Client: A tryptophan stands out in this site on COP9 signalosome complex subunit 8, met by a phenylalanine from each tail of my 78-residue minibinder.

The target sequence is: MPVAVMAESAFSFKKLLDQCENQELEAPGGIATPPVYGQLLALYLLHNDMNNARYLWKRIPPAIKSANSELGGIWSVGQRIWQRDFPGIYTTINAHQWSETVQPIMEALRDATRRRAFALVSQAYTSIIADDFAAFVGLPVEEAVKGILEQGWQADSTTRMVLPRKPVAGALDVSFNKFIPLSEPAPVPPIPNEQQLARLTDYVAFLEN

The starting binder is: SEDFEFDDDDEENFRLYMILRRIRMKAKQRLKKAENSDDEDGDEDKEEMIELLEEILEFIDQIEQQYLPDDDDFDDFQ

Here is the predicted structure of the unmutated complex.
Amino acid sequence: MPVAVMAESAFSFKKLLDQCENQELEAPGGIATPPVYGQLLALYLLHNDMNNARYLWKRIPPAIKSANSELGGIWSVGQRIWQRDFPGIYTTINAHQWSETVQPIMEALRDATRRRAFALVSQAYTSIIADDFAAFVGLPVEEAVKGILEQGWQADSTTRMVLPRKPVAGALDVSFNKFIPLSEPAPVPPIPNEQQLARLTDYVAFLEN
Amino acid sequence: SEDFEFDDDDEENFRLYMILRRIRMKAKQRLKKAENSDDEDGDEDKEEMIELLEEILEFIDQIEQQYLPDDDDFDDFQ
């Protein structure tokens, strides 16, 4: 039953994301409320949809951003994710008191980040200093060590090292093959051709009427 | 890699994104309604509408892949 145990919160947040997207789509003048924007931004970060998060940030009216400091807080978390600053992600999440609607999403994001950090260490290290591991997973050292012992890893109290156990294939759906692609020329032209633009125009007319 | 926030040089990508987003969201809404409606039997107009909406979504995906930035760099959270 591993899928059922894993999926409850993620499935619920997927539905919430769909609801918030529909609320924005139907919003008068295309301007949603601050709670809708906050949930959308946090949910995009939770689902690792960083381009949608960037596009959302650009379309939120500046007056709404400046009047609702929570949005800037969520954005700051996104910046830490973009930088791959795992300790900074936890620090930034923990530094804000989130609204009732955003708080559960941020807790899920913190937990997801922790699981990601754990998987990366298990794949990338044969050993790591316990304090460095603790910072990477965002837990006090004692709690981090307790967690890795529960996962079958080893800890050496004399050297203060954590010795990861390599994960079994498919046990965690995390790819370590992320890398910067070899530099490729930007595609040219950067905009759709005339036939594609005509089809887009036709689809807009069809869908709006 | 660099800045998380789009700058002014990304304005054409943003405009294209907004067009594609509106089309995608409207198509998804109508597709969900069509798939969930109580159909009277063998309604070929319903099936033709579903096929059209799926073709629209596939086209939007093609345009997005061809002209907009890829976010594969963040697979680590999935």
């Amino acid at each position: 039953m591993p899928v059922a145990v894993m999926a409850e919160s993620a499935f619920s947040f997927k539905k919430l994301l769909d609801q918030c997207e529909n609320q924005e789509l139907e919003a008068p003048g295309g301007i949603a409320t601050p709670p809708v924007y906050g949930q959308l931004l946090a949910l995009y970060l939770l689902h690792n949809d960083m381009n949608n998060a960037r596009y959302l940030w650009k379309r939120i009216p500046p007056a709404i951003k400046s009047a609702n400091s929570e949005l800037g807080g969520i954005w700051s978390v996104g910046q830490r994710i973009w930088q791959r600053d795992f300790p900074g992600i936890y620090t930034t999440i923990n530094a804000h008191q989130w609204s009732e609607t955003v708080q559960p999403i941020m807790e899920a994001l913190r937990d997801a980040t922790r699981r990601r950090a754990f998987a990366l260490v298990s794949q990338a290290y044969t050993s790591i200093i316990a304090d460095d591991f603790a910072a990477f997973v965002g837990l006090p050292v004692e709690e981090a060590v307790k967690g890795i012992l529960e996962q079958g890893w080893q800890a050496d109290s004399t050297t203060r090292m954590v010795l990861p156990r390599k994960p079994v294939a498919g046990a965690l759906d995390v790819s370590f093959n992320k890398f910067i692609p070899l530099s490729e020329p930007a595609p040219v032209p950067p905009i759709p051709n005339e036939q594609q633009l005509a089809r887009l125009t036709d689809y807009v007319a069809f869908l709006e009427n | 890699s660099e800045d998380f926030e789009f700058d002014d040089d990304d304005e054409e990508n943003f405009r294209l994104y907004m067009i594609l987003r509106r089309i995608r969201m409207k198509a998804k809404q109508r597709l969900k309604k069509a798939e969930n409606s109580d159909d009277e039997d063998g309604d070929e107009d319903k099936e033709e509408m579903i096929e059209l909406l799926e073709e629209i979504l596939e086209f939007i995906d093609q345009i997005e892949q061809q002209y907009l930035p890829d976010d594969d760099d963040f697979d680590d959270f999935q």

Consultant: That is the target's Trp82. The binder's first helix runs past target Tyr55, Arg59 and Leu25, while its second lies along the target helix bearing Tyr203 and Phe206. Every structure and binding effect here is computed, not measured. Mutations are always in the binder, and each mutant is built on and compared with the incumbent, the best design so far.

Client: Which better describes Phe14Tyr/Tyr17Trp/Lys26Glu: a stronger binder than the incumbent, or a weaker one?

Consultant: A weaker one, by prediction. Trp17 still touches target Asn52 and Tyr55 but lacks the old hydrogen bond to Asn52. It picks up target Arg59, which Tyr14 lets go. Glu26 gives up Lys26's contact with target Leu25 and only grazes Leu207. Any of these could contribute.

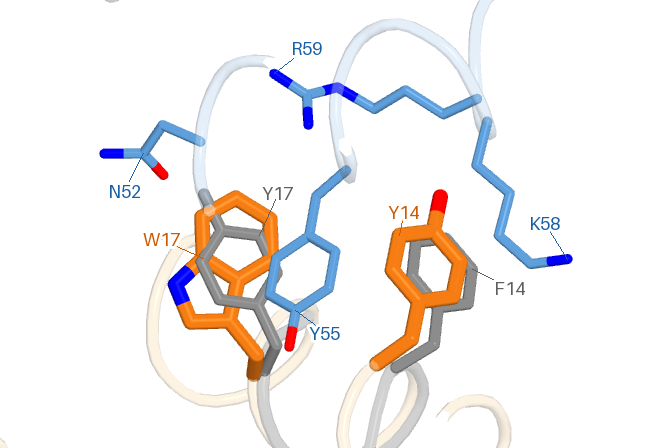
Tyr17Trp and Phe14Tyr beside target Asn52, Tyr55, Lys58 and Arg59, with old side chains gray, new ones orange and target residues blue. These views use one predicted model apiece and draw its polar contacts as dashes; only those that persist from model to model count as bonds in the text.

Client: Is Asp8Ala/Glu35Leu/Phe59Tyr likely to hurt the interaction?

Consultant: No, the predicted interaction stays about the same. Binder positions 8 and 35 have no lasting target contact before or after. Tyr59 keeps the ring against target Arg199, Leu200 and Tyr203 but loses Gln196, while binder Glu55 gains a salt bridge to Arg199. The incumbent stays.

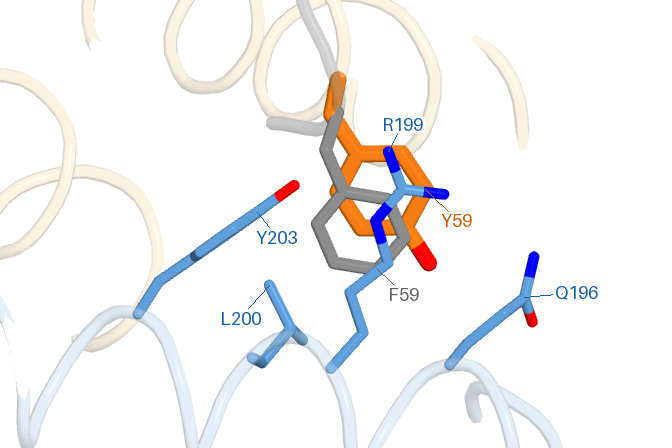
Phe59Tyr with target Gln196, Arg199, Leu200 and Tyr203.

Client: Does Arg21Glu/Arg22Lys retain less affinity than the incumbent?

Consultant: Yes, far less is predicted, and the binder cannot be placed reliably. In the incumbent, Arg21 forms a salt bridge with target Glu24, and Arg22 with target Glu208. A glutamate facing Glu24 would plausibly turn attraction into repulsion, though the mutations' effects cannot be separated.

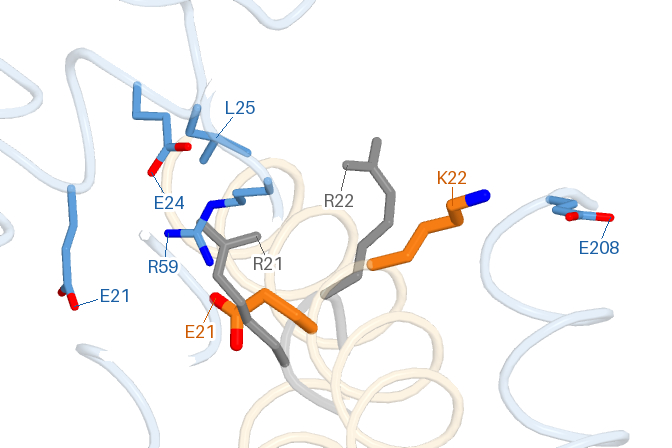
Arg21Glu and Arg22Lys with target Glu21, Glu24, Leu25, Arg59 and Glu208.

Client: Is Arg21Leu/Gln29Met likely to strengthen binding?

Consultant: No, it is predicted to weaken it. Leucine cannot form the salt bridge to target Glu24, and Met29 loses Gln29's hydrogen bond to target Glu26, only brushing that residue and Leu25. The acidic patch seems to prefer polar partners.

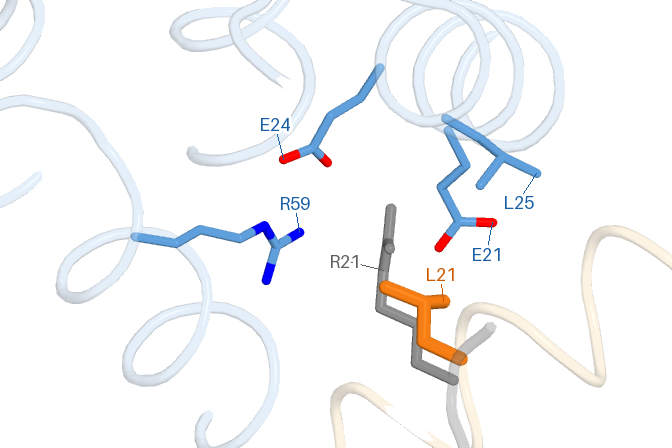
Arg21Leu with target Glu21, Glu24, Leu25 and Arg59.

Client: Should I expect Met49Leu to boost binding?

Consultant: No, expect about the same computed binding. Met49 rests on target Phe206, which the shorter, branched leucine hardly reaches. That contact appears to matter little, and the incumbent stands.

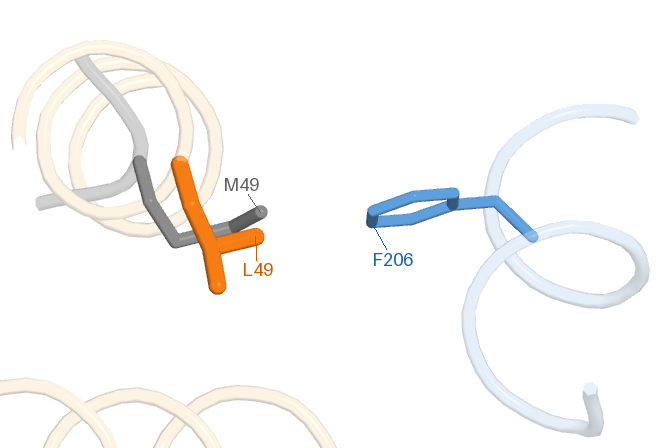
Met49Leu beside target Phe206.

Client: True or false: Glu12Gln/Arg22Tyr/Asp72Pro would cost the binder some of its binding.

Consultant: False; it gains predicted binding and becomes the incumbent. Tyr22 trades the salt bridge with target Glu208 for packing against Leu25 and Glu208. Gln12 settles more firmly on target Ile191, and Pro72 touches Trp82, where aspartate made no stable contact. Binder Asp70 and Asp71 also gain hydrogen bonds to target Asn51. Broader packing may explain the gain, but these results don't apportion it.

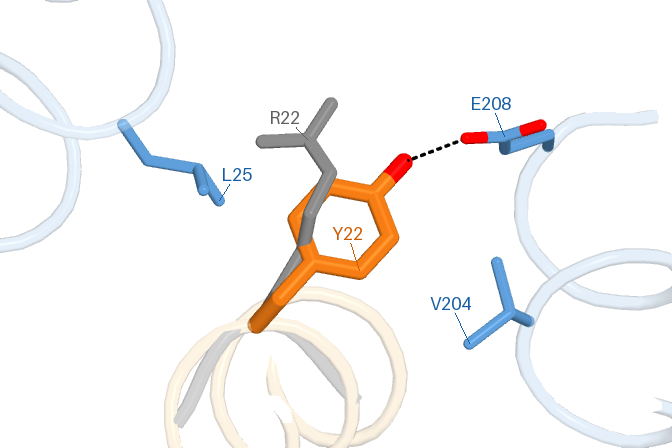
Arg22Tyr with target Leu25, Val204 and Glu208.

Client: Does Phe4Glu/Glu5Ala/Gln12Glu make a stronger binder or a weaker one?

Consultant: Neither; it is modelled as roughly equivalent and is not kept. Phe4 nestles among target Met50, Arg54, Trp75, Gly78, Gln79 and Trp82, and Glu5 touches Trp75, yet neither replacement holds any contact. Glu12 only skims target Pro190 and Ile191. Binder Pro72 newly reaches target Met50, but the contacts don't really explain why so little changes.

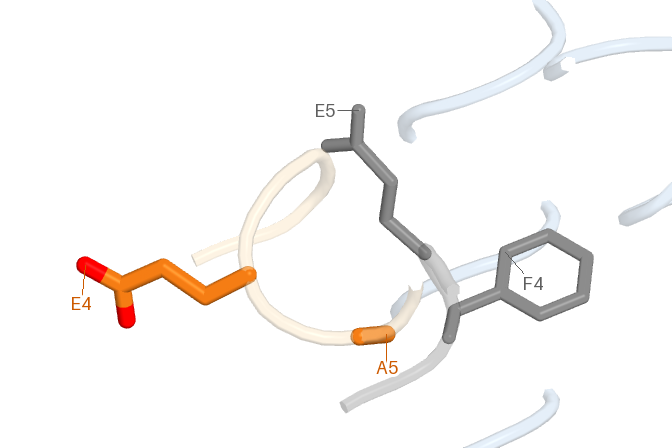
Phe4Glu and Glu5Ala, with the old binder overlaid on the new pose and no target residue near enough to draw.

Client: Is Tyr22Gln likely to harm the interaction?

Consultant: Yes, the prediction is that it does. Glutamine keeps none of the ring's contacts with target Leu25 and Glu208. As a lone mutation, it shows tyrosine is preferred to glutamine here, probably because a broad ring can cover that surface.

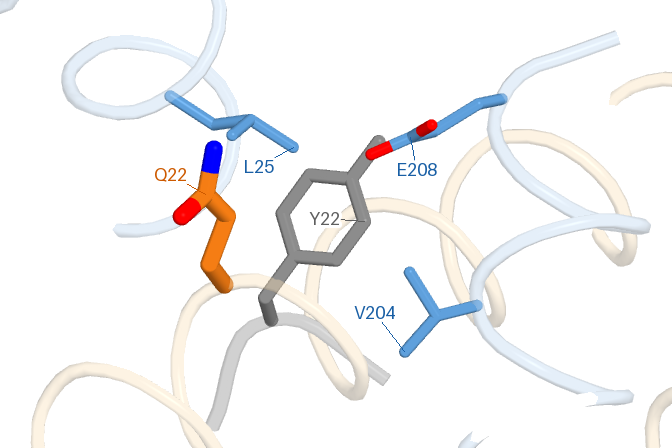
Tyr22Gln with target Leu25, Val204 and Glu208.

Client: Does Asp10Leu/Leu16Arg/Lys26Ile hold less affinity than the incumbent?

Consultant: Yes, less is predicted, and the pose shifts. Leu10 exchanges a salt bridge with target Arg54 for contact with Tyr55. Arg16 abandons target Pro192, a nonpolar surface that presumably suits leucine better. Ile26 keeps target Leu207 but loses Leu25. With the whole binder moving, the cause is hard to assign.

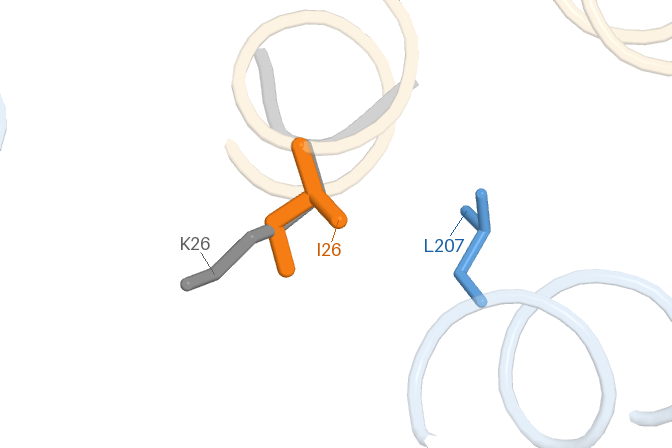
Lys26Ile beside target Leu207, with the old binder overlaid on the new pose.

Client: Is Phe4Val/Tyr22Asn/Gln66His likely to tighten binding?

Consultant: No, it probably loosens it, and the modelled pose moves. Val4 and Asn22 lose the target contacts of the rings they replace. His66 touches target Val188 instead of hydrogen bonding to Gln196. Since losing Phe4 is tolerated in another mutant and losing Tyr22 is not, position 22 is the likelier suspect, though His66 may contribute.

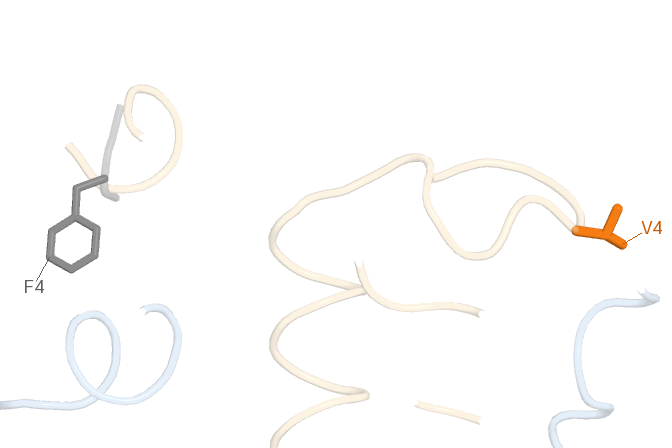
Phe4Val, with the old binder overlaid on the new pose and no target residue within drawing range.

Client: Should I expect a boost from Tyr17Ile/Leu53Phe?

Consultant: No, expect a decline in computed binding. Ile17 still touches target Tyr55 but cannot hydrogen bond to Asn52. Phe53 makes fuller contact with target Phe206 and Leu207 than leucine does, while the binder's N-terminal tail rearranges around target Arg54. The added packing apparently fails to compensate.

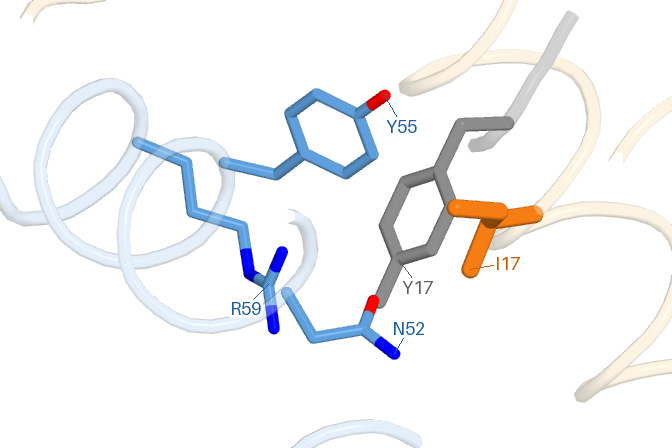
Tyr17Ile with target Asn52, Tyr55 and Arg59.

Client: True or false: Tyr17Phe/Tyr67Trp would cost some binding.

Consultant: True, predicted binding is lost. Phe17 lies against target Asn52 and Tyr55 but lacks the hydroxyl for bonding to Asn52. Tyr67 fits along the target loop around Ile191 and Pro192 and hydrogen bonds to Gln196, whereas the bulkier Trp67 makes only glancing contacts. Every replacement of Tyr17 so far loses the Asn52 bond and fares worse, but always alongside other mutations.

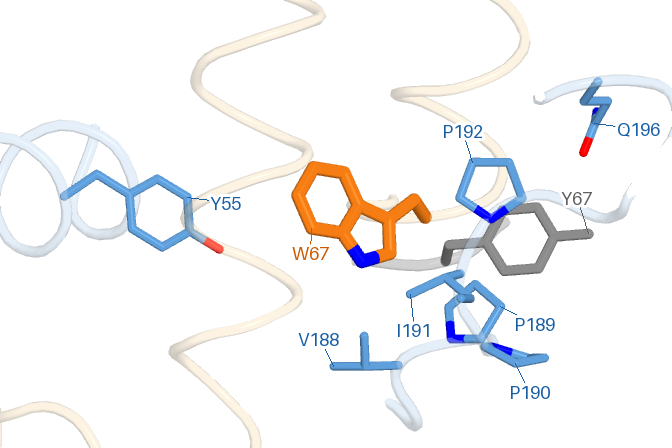
Tyr67Trp with target Tyr55, Val188, Pro189, Pro190, Ile191, Pro192 and Gln196.

Client: Which describes Leu52Tyr: stronger than the incumbent, or weaker?

Consultant: Stronger, by prediction, so it becomes the incumbent. Leu52 touches target Phe206, while tyrosine spans both Phe206 and Tyr203. The credit belongs to this one mutation, probably because a larger flat side chain suits the aromatic pair. It comes out ahead even though binder Met49 leaves Phe206 and binder Asp10 loses its bridge to target Arg54.

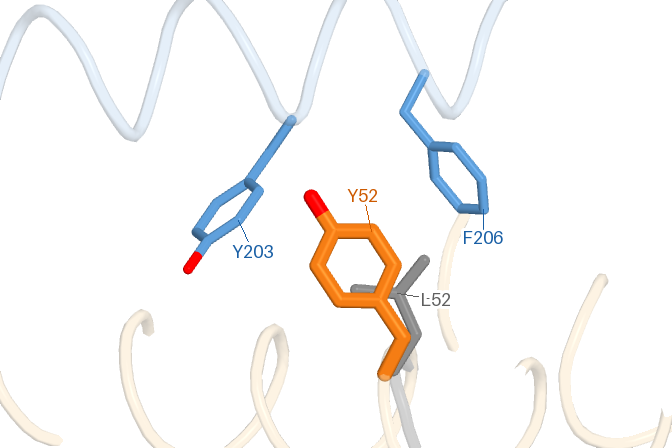
Leu52Tyr with target Tyr203 and Phe206.

Client: Is Arg21Glu/Arg30Ile/Phe74Gln likely to hurt the interaction?

Consultant: Yes, it is predicted to hurt badly, leaving no trustworthy pose. In the incumbent, Arg21 pairs with target Glu24, Arg30 hydrogen bonds to the target backbone at Phe206 and Leu207, and Phe74 sits among target Met50, Ile81, Trp82 and Arg84. Isoleucine's side chain cannot make those bonds, and glutamine is a poor substitute for a hydrophobic ring. Both mutants carrying Arg21Glu fall sharply, which implicates the charge reversal without isolating it.

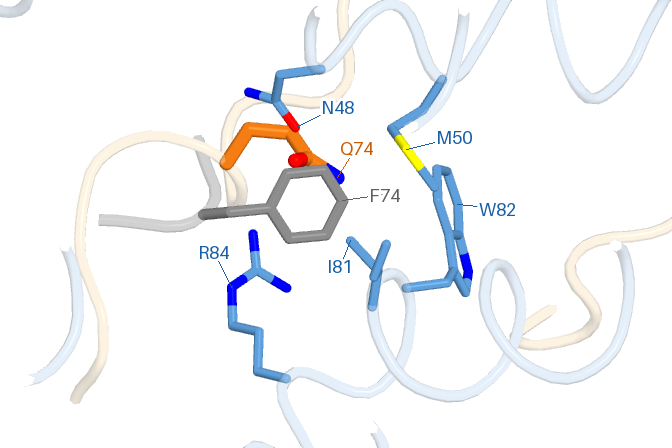
Phe74Gln with target Asn48, Met50, Ile81, Trp82 and Arg84.

Client: Does Gln12Arg/Ile56Phe/Phe59Asn retain less affinity?

Consultant: Yes, it retains less in the predictions. Arg12 rests on target Ile191, and Phe56 keeps target Tyr203 while swapping Phe206 for Leu207. Small, polar Asn59 loses all of Phe59's packing with target Gln196, Arg199, Leu200 and Tyr203, which looks like the most probable cause.

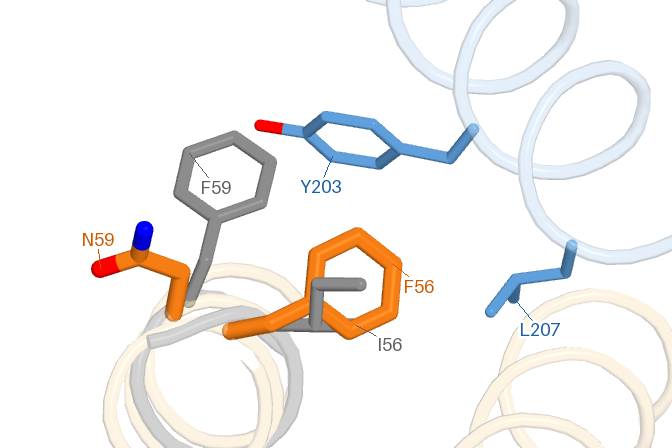
Phe59Asn and Ile56Phe near target Tyr203 and Leu207, with the old binder overlaid on the new pose.

Client: Is Phe4Thr/Asp73Tyr likely to strengthen binding?

Consultant: No, it is modelled as about neutral, so the incumbent remains. Thr4 leaves the hydrophobic patch, but binder Phe6 moves onto target Met50, Trp75 and Trp82, perhaps standing in for the missing ring. Tyr73 loses a backbone hydrogen bond to target Arg84 and merely brushes it.

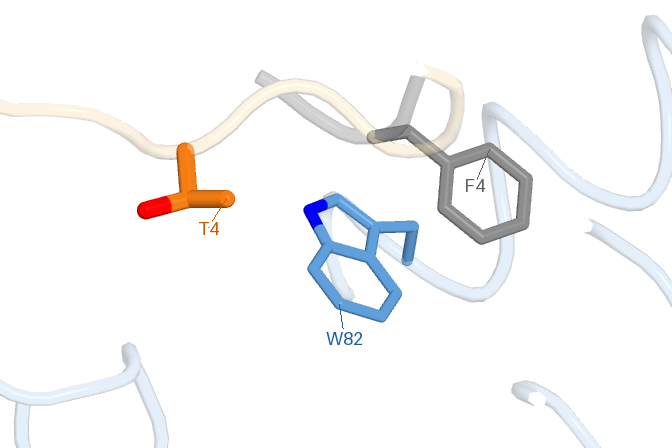
Phe4Thr near target Trp82, with the old binder overlaid on the new pose.

Client: Should I expect Asp7Ser/Arg21Lys to boost binding?

Consultant: No, expect little predicted change, and the same incumbent. Asp7 only skims target Lys58, so serine has little to lose. Lys21 forms a salt bridge with target Glu21 in place of Glu24 and hydrogen bonds to target Tyr44. Considering the leucine and glutamate mutants too, positive charge seems to matter more here than arginine itself, despite target Arg59 nearby.

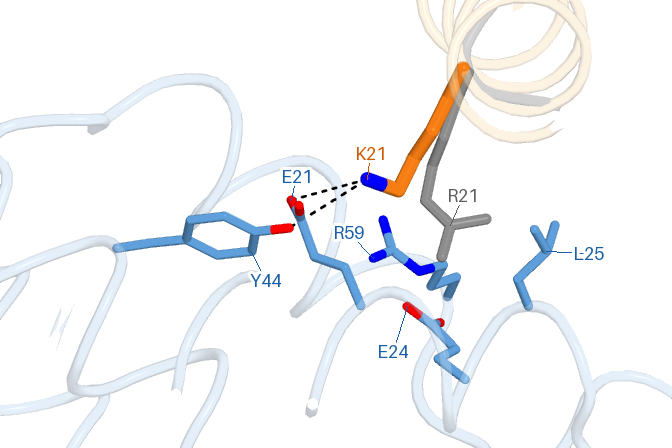
Arg21Lys with target Glu21, Glu24, Leu25, Tyr44 and Arg59.

Client: True or false: Met25Ile/Phe59Tyr would sacrifice some binding.

Consultant: False; it gains predicted binding and takes over as incumbent. Ile25 touches target Glu21 and Leu25 just as methionine does, and Tyr59 again keeps target Arg199, Leu200 and Tyr203 while losing Gln196. Elsewhere, binder Tyr22 reaches target Val204, Gln29 leans on target Asn22, and Met49 returns to target Phe206. The mutated residues' own contacts don't explain the gain. Phe59Tyr also appears in an earlier neutral mutant, but that different background prevents crediting Met25Ile alone.

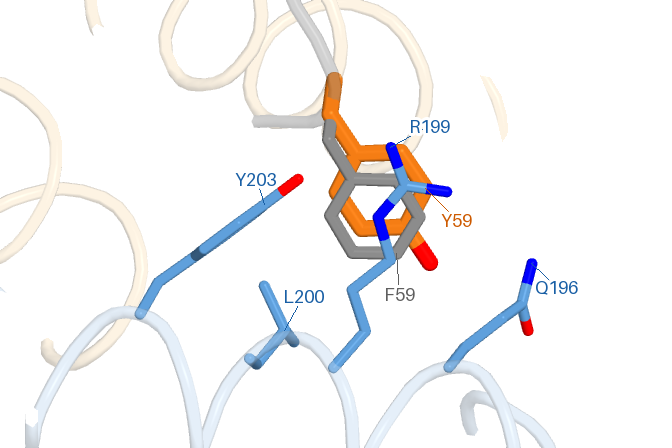
Phe59Tyr beside target Gln196, Arg199, Leu200 and Tyr203.

Client: Which design is best overall?

Consultant: That last incumbent, which carries Glu12Gln/Arg22Tyr/Met25Ile/Leu52Tyr/Phe59Tyr/Asp72Pro. Its predicted binding is far better than the starting design's, and its interface is modelled with confidence.

Its sequence is: SEDFEFDDDDEQNFRLYMILRYIRIKAKQRLKKAENSDDEDGDEDKEEMIEYLEEILEYIDQIEQQYLPDDPDFDDFQ

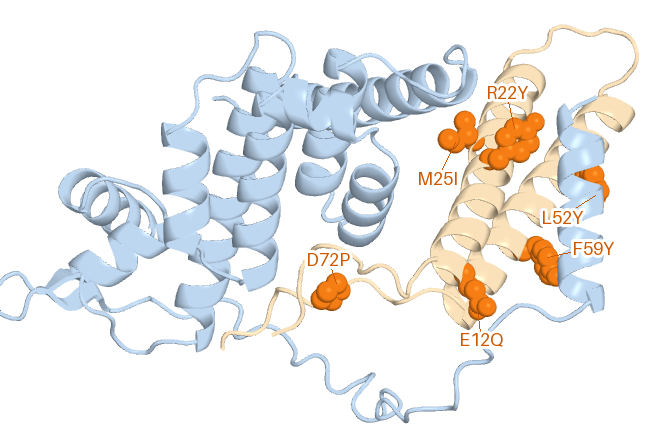
The whole final complex, with the target pale blue, the binder pale orange and side chains that differ from the start as orange spheres.

Client: So what does this target want from a binder?

Consultant: The predictions favor aromatic rings on both binder helices. The clearest cases are Tyr22, over target Leu25, Val204 and Glu208, and Tyr52, across target Tyr203 and Phe206. Binder position 59 appears to need phenylalanine or tyrosine against target Leu200 and Tyr203, and position 21 arginine or lysine facing target Glu21 and Glu24.

With less certainty, since the evidence comes from combined mutations, they favor keeping binder Tyr17 for its hydrogen bond to target Asn52, Tyr67 and Gln66 for theirs to target Gln196, and Arg30 for the target backbone at Phe206. The same goes for binder Leu16 on target Pro192, Lys26 across target Leu25 and Leu207, and Phe74 beside target Trp82. Binder Phe4 looks replaceable despite its extensive contacts, and position 49 tolerates leucine.

They disfavor small polar side chains at binder positions 22 and 59, loss of the positive charge at 21, and most of all the designs that put a negative charge there.